Biochemist: The target is a DWNN domain-containing protein from asterid plants, possibly just one domain of it. Our binder is a nanobody, numbered sequentially along its chain.

Target: MSIRFKFRSSVNFDTIEIDGGNPSISVSQLRSKILQQNNLKGVCHKDFDLVFFDHLTGQEYDDEEFRIPSGSSVIIKRVPAEPVPSPM

Starting nanobody: EVQLVESGGGLVQAGGSLRLSCAASGFISGFTLITWYRQAPGKEREWVAAILLYGRLVYADSVKGRFTISRDNSKNTVYLQMNSLKPEDTAVYYCNVNILRPGSRPRNYWGQGTQVTVSS

What is the site like?

Structural biologist: It spans loops and short strands. The target's Phe66 and Pro69 offer nonpolar surface beside an acidic stretch, with Pro23 nearby. All structures and outcomes here are computed predictions, untested by experiment.

Biochemist: Round one takes the nanobody's leucine 100 to isoleucine and glycine 103 to glutamine, both in CDR3.

Structural biologist: Leu100 rests on the target's Phe66, and Gly103 grazes Gln59. Predicted affinity increases, making this the incumbent, the design we build on and compare against. Ile100 packs against Asp54 and Pro69, while Gln103 still only grazes Gln59. Isoleucine's branching may fit better, though neither mutation is tested alone.

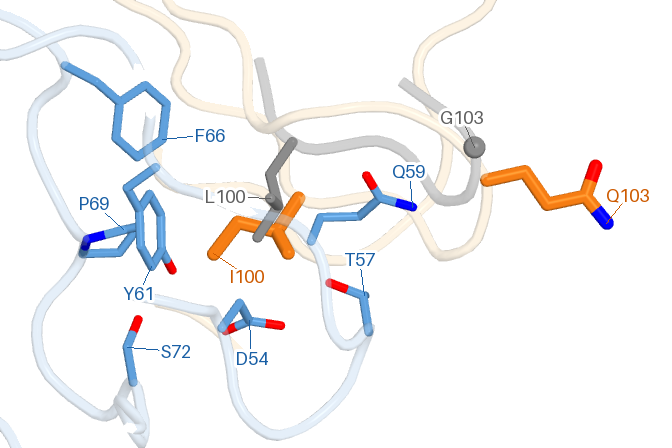
Leucine 100 to isoleucine and glycine 103 to glutamine near target Asp54, Gln59, Phe66 and Pro69, with old side chains gray, new ones orange and target residues blue. Each close-up shows one of several predicted models, with close polar atoms joined by dashes; a bond that most other predictions lack is treated as absent in the text.

Biochemist: What about arginine 105 to glycine, in CDR3?

Structural biologist: Arg105 forms salt bridges with the target's Glu60 and Asp62. The variant is predicted to bind far worse, with no reliable docking. Glycine removes the charge pairing and may also loosen the loop.

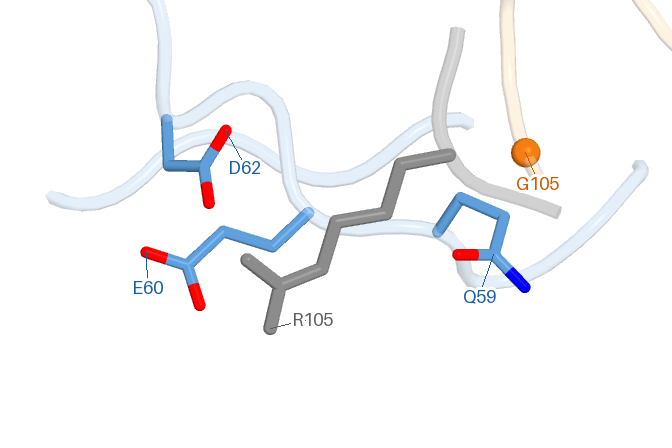
Arginine 105 to glycine beside target Glu60 and Asp62.

Biochemist: Next, phenylalanine 31 to arginine in CDR1, with asparagine 108 to glutamine in CDR3?

Structural biologist: Phe31 lies against the target's Leu56, and Asn108 against Phe66. We expect a stronger binder, and it becomes the incumbent. Arg31 keeps the Leu56 contact and adds a salt bridge to Asp54. The longer Gln108 keeps Phe66 and reaches Glu65, hydrogen bonding to its backbone. Either could help, since both add polar interactions while retaining packing.

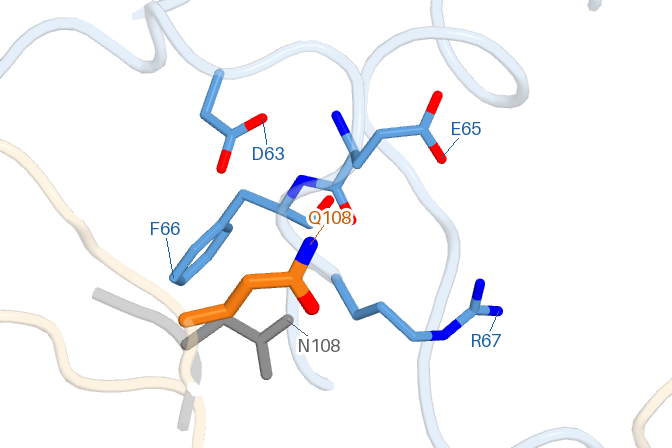
Asparagine 108 to glutamine near target Glu65 and Phe66.

Biochemist: And arginine 31 to methionine with isoleucine 100 to threonine?

Structural biologist: Arg31 engages the target's Asp54 and Leu56, while Ile100 now sits on Phe66 and Pro69. The predicted effect is negative. Met31 finds no lasting contact, Thr100 only skims Asp54 and Thr57, and the nanobody's Leu53 and Asn98 lose packing too. Giving up both charge and nonpolar surface probably explains it.

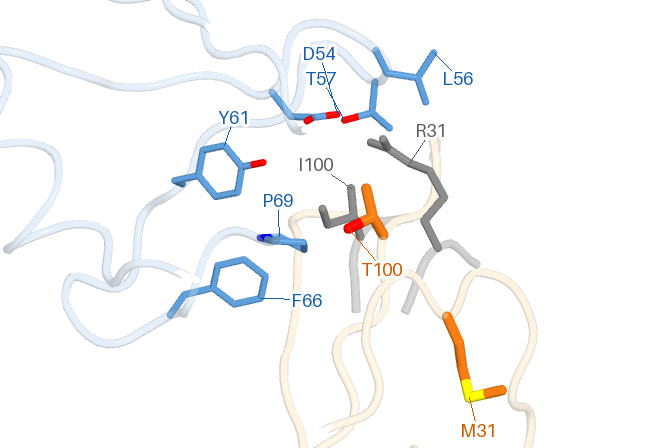
Isoleucine 100 to threonine and arginine 31 to methionine near target Asp54, Leu56, Phe66 and Pro69.

Biochemist: Suppose we change leucine 53 to isoleucine in CDR2 and proline 106 to alanine in CDR3.

Structural biologist: Leu53 contacts the target's Pro69, and Pro106 nestles against Tyr61 and Phe66. Predicted affinity decreases sharply, and no dependable complex emerges. Losing proline's ring against those aromatics is a plausible cause, but this round cannot separate the mutations.

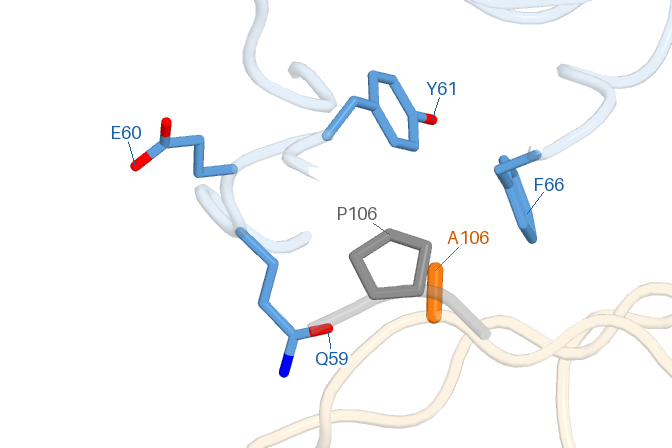
Proline 106 to alanine beside target Tyr61 and Phe66.

Biochemist: Within CDR2, alanine 50 to leucine and leucine 53 to threonine?

Structural biologist: Ala50 touches the target's Pro23, and Leu53 its Pro69. This pair is predicted to bind worse. Both contacts persist, but the nanobody's framework Tyr37 loses its hydrogen bond to Arg67, Trp47 leaves Asn22, and Ile100 trades Pro69 for Tyr61. The altered side-chain sizes may shift how the nanobody sits.

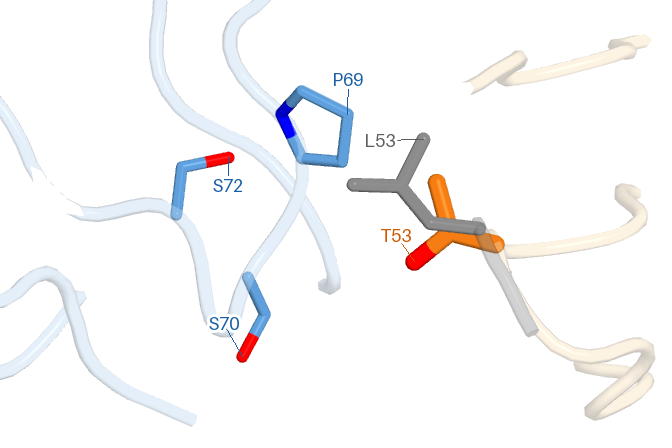
Leucine 53 to threonine near target Pro69 and Ser70.

Biochemist: How about leucine 33 to phenylalanine in CDR1, plus arginine 105 to alanine?

Structural biologist: Leu33 leans on the target's Pro69, and Arg105 pairs with Glu60 and Asp62. The result is expected to be a weaker binder. Phe33 spreads onto Pro23 and Ser24 as well, but Ala105 hardly reaches the acids. The nanobody's Leu52 also loses Pro23, and Asn98 loses Arg67. The added packing apparently cannot offset these losses.

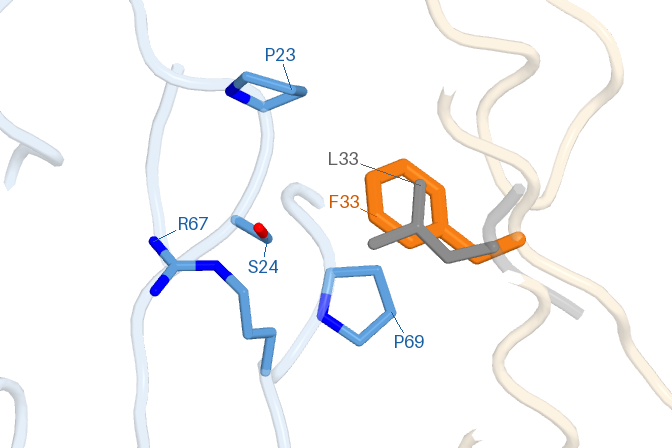
Leucine 33 to phenylalanine among target Pro23, Ser24 and Pro69.

Biochemist: Then proline 106 to arginine and glutamine 108 to tryptophan?

Structural biologist: Both original residues touch the target's Phe66. Pro106 also meets Tyr61, and Gln108 bonds to the Glu65 backbone. The predicted effect is strongly negative, leaving no trustworthy pose. These bulky replacements may crowd Phe66, despite arginine's apparent suitability for an acidic neighborhood.

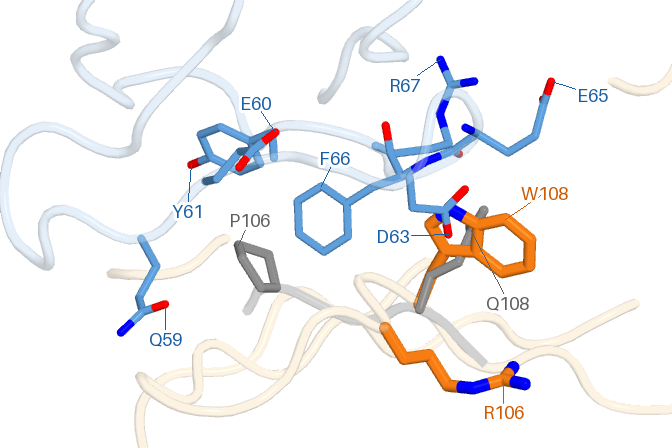
Glutamine 108 to tryptophan and proline 106 to arginine, overlaid on the earlier design's pose near target Tyr61, Glu65 and Phe66.

Biochemist: What does proline 106 to leucine do alone?

Structural biologist: It replaces the ring lying against the target's Tyr61 and Phe66. Predicted affinity decreases steeply, and the placement becomes uncertain. Leucine is nonpolar too, so proline's shape or its restraint on the backbone probably matters.

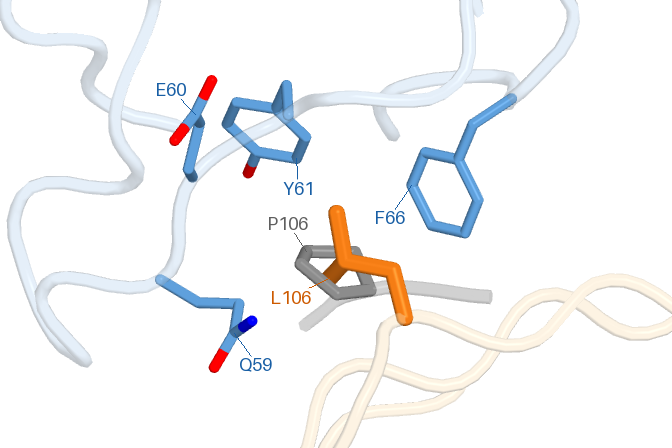
Proline 106 to leucine beside target Tyr61 and Phe66.

Biochemist: And proline 106 to leucine together with arginine 31 to asparagine?

Structural biologist: Pro106 meets those same aromatics, and Arg31 the target's Asp54 and Leu56. This is predicted to bind much worse, without a credible pose. Leu106 does that alone, so we learn little about Asn31.

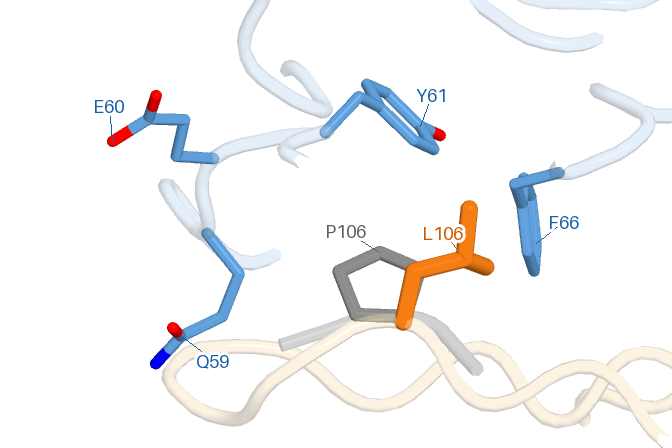
Proline 106 to leucine, overlaid on the earlier design's pose near target Tyr61 and Phe66.

Biochemist: In CDR3, asparagine 98 to methionine with isoleucine 100 to leucine?

Structural biologist: Asn98 packs against the target's Phe66 and Arg67 and hydrogen bonds to the Arg67 backbone. Ile100 covers Phe66 and Pro69. We expect a far weaker binder, with no settled arrangement. The starting design docks with Leu100, so I suspect Met98, which lacks asparagine's amide, though it isn't isolated.

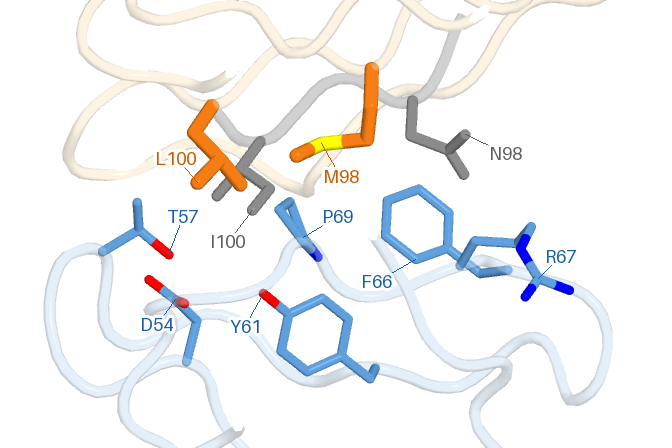
Isoleucine 100 to leucine and asparagine 98 to methionine near target Phe66, Arg67 and Pro69.

Biochemist: What of isoleucine 100 to valine and its neighbor, arginine 101 to glutamate?

Structural biologist: Ile100 sits on the target's Phe66 and Pro69, while Arg101 brushes Thr57 and Gln59. Predicted affinity decreases. Val100 keeps that packing and adds Asp54, and Glu101 stays peripheral. Despite some new packing elsewhere, the nanobody loses Asn98's hydrogen bond and the salt bridges from Arg105 to Glu60 and Arg107 to Asp62. Negative charge may be unwelcome near this acidic surface, although valine could contribute.

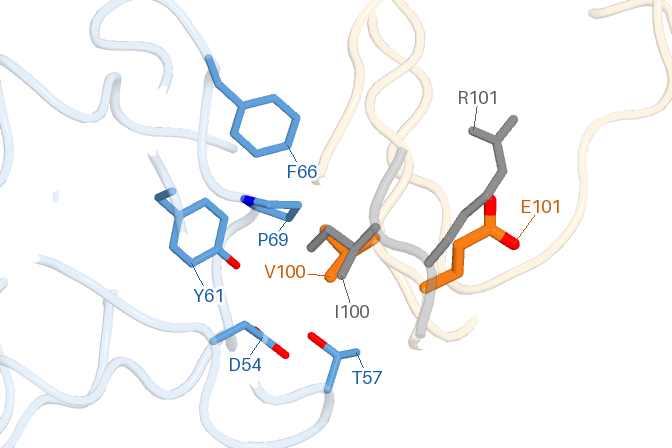
Isoleucine 100 to valine and arginine 101 to glutamate near target Thr57, Phe66 and Pro69.

Biochemist: Now proline 106 to tyrosine and arginine 107 to serine?

Structural biologist: Pro106 lies on the target's Tyr61 and Phe66, and Arg107 pairs with Asp62. The predicted effect is heavily negative, and no convincing complex forms. Losing either the rigid ring or the charge could be responsible.

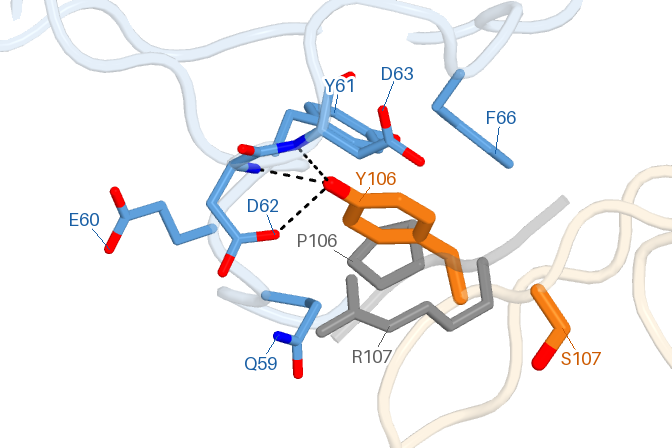
Proline 106 to tyrosine and arginine 107 to serine near target Tyr61, Asp62 and Phe66.

Biochemist: Proline 106 to alanine, by itself?

Structural biologist: Again the contacts at stake are the target's Tyr61 and Phe66. It is predicted to bind far worse, with no reliable pose. Small and large replacements fare alike, suggesting that proline's particular geometry is what counts.

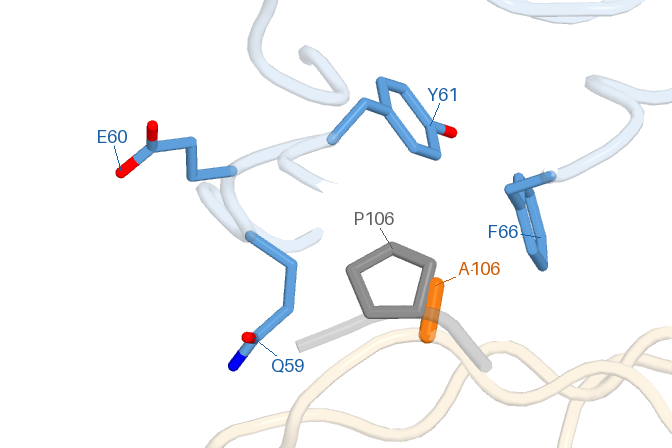
Proline 106 to alanine against target Tyr61 and Phe66.

Biochemist: Leucine 33 to isoleucine, with isoleucine 99 to valine in CDR3?

Structural biologist: Leu33 rests on the target's Pro69, and Ile99 scarcely touches Phe66. Predicted affinity decreases greatly, and the docking is unresolved. The contacts don't explain so large an effect from such conservative mutations.

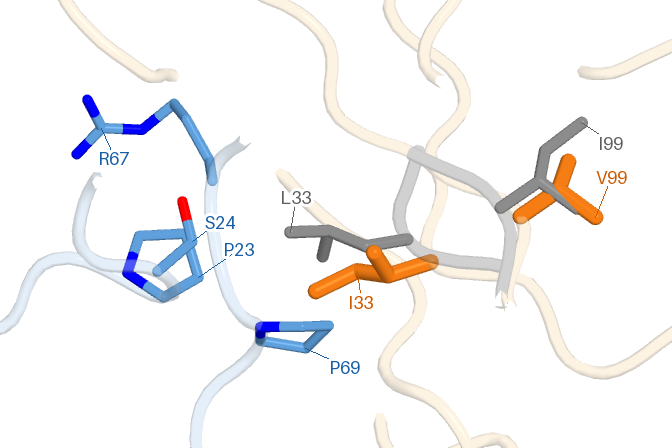
Leucine 33 to isoleucine and isoleucine 99 to valine near target Pro23, Arg67 and Pro69.

Biochemist: How does proline 102 to asparagine fare, in CDR3?

Structural biologist: Pro102 hydrogen bonds through its backbone to the target's Gln59. The variant is predicted to bind better and becomes the incumbent. Asn102 keeps that bond, and the nanobody's Ile100 gains packing on Asp54. With no new side-chain contact from asparagine, the benefit may come from letting the loop settle differently.

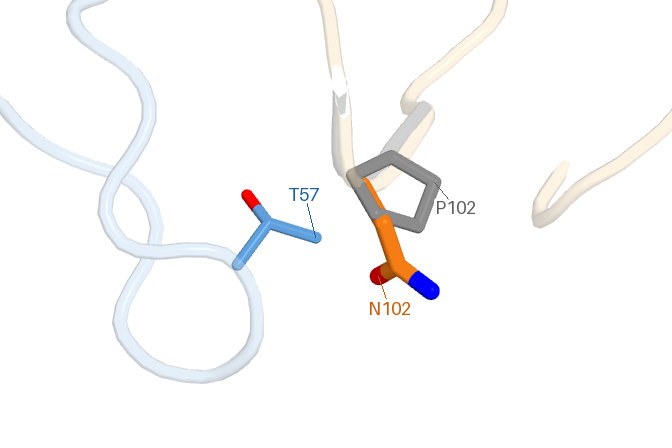
Proline 102 to asparagine near target Thr57.

Biochemist: And leucine 53 to isoleucine on its own?

Structural biologist: Leu53 packs against the target's Pro69. Predicted affinity is essentially unchanged, so the incumbent stays. Ile53 makes the same contact, suggesting either shape serves. That fits Ala106 driving the loss when they were paired.

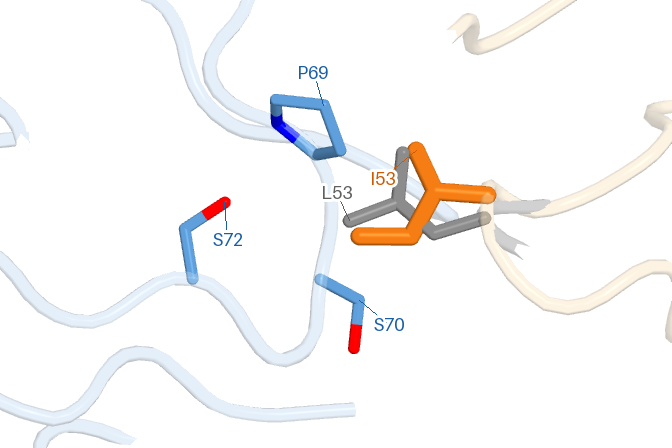
Leucine 53 to isoleucine beside target Pro69 and Ser70.

Biochemist: What about arginine 105 to glutamine and arginine 107 to leucine?

Structural biologist: Both arginines pair with the target's Asp62, and Arg105 also with Glu60. This is expected to be a much weaker binder. Gln105 only skims the acids, and Leu107 grazes Phe66. The nanobody's Tyr37 and Trp47 gain contacts around Ser24, Gly20 and Gly21, but Ile100 loses Asp54 and Phe66, and Asn102 loses Gln59. Those charges probably anchor CDR3.

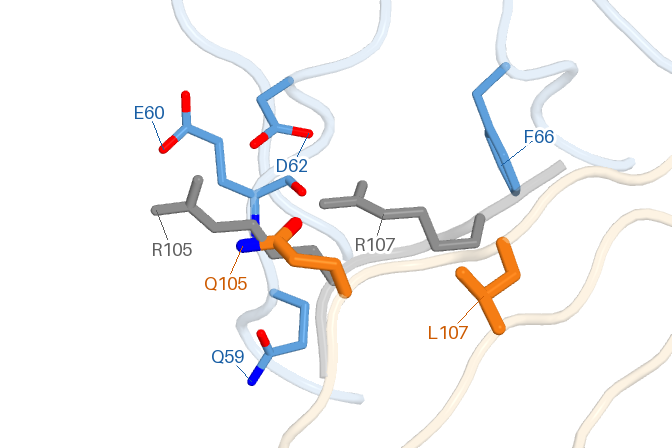
Arginine 105 to glutamine and arginine 107 to leucine near target Glu60, Asp62 and Phe66.

Biochemist: Which design is best overall?

Structural biologist: The one carrying Arg31, Ile100, Asn102, Gln103 and Gln108. It is predicted to bind far better than the start, with moderate confidence in its interface.

Its sequence: EVQLVESGGGLVQAGGSLRLSCAASGFISGRTLITWYRQAPGKEREWVAAILLYGRLVYADSVKGRFTISRDNSKNTVYLQMNSLKPEDTAVYYCNVNIIRNQSRPRQYWGQGTQVTVSS

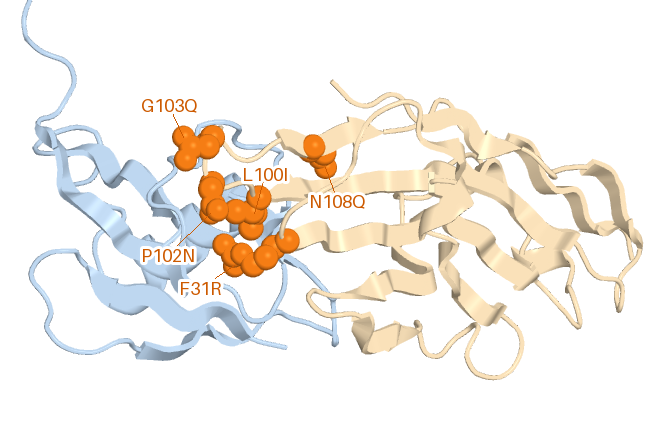
The whole final complex, with the target pale blue, the nanobody pale orange and side chains differing from the start as orange spheres.

Biochemist: So what does this target want from a binder?

Structural biologist: The predictions favor positive charge facing its acids: the nanobody's Arg105 and Arg107 at Glu60 and Asp62, and probably Arg31 at Asp54. They favor proline at 106 against the target's Tyr61 and Phe66, and nonpolar side chains around its Pro69, from Leu33, Ile100 and leucine or isoleucine at 53. The amides of Asn98 and Gln108 appear suited to the target's backbone at Arg67 and Glu65, and asparagine is preferred over proline at 102. The nanobody's Tyr37 bonds to Arg67, while Trp47, Ala50 and Leu52 cover Pro23.

The clearest things to avoid are replacing Pro106 and stripping the charge from 105. On weaker evidence from paired mutations, the predictions also disfavor glutamate at 101, threonine at 100 and extra bulk at 50, 98 or 108.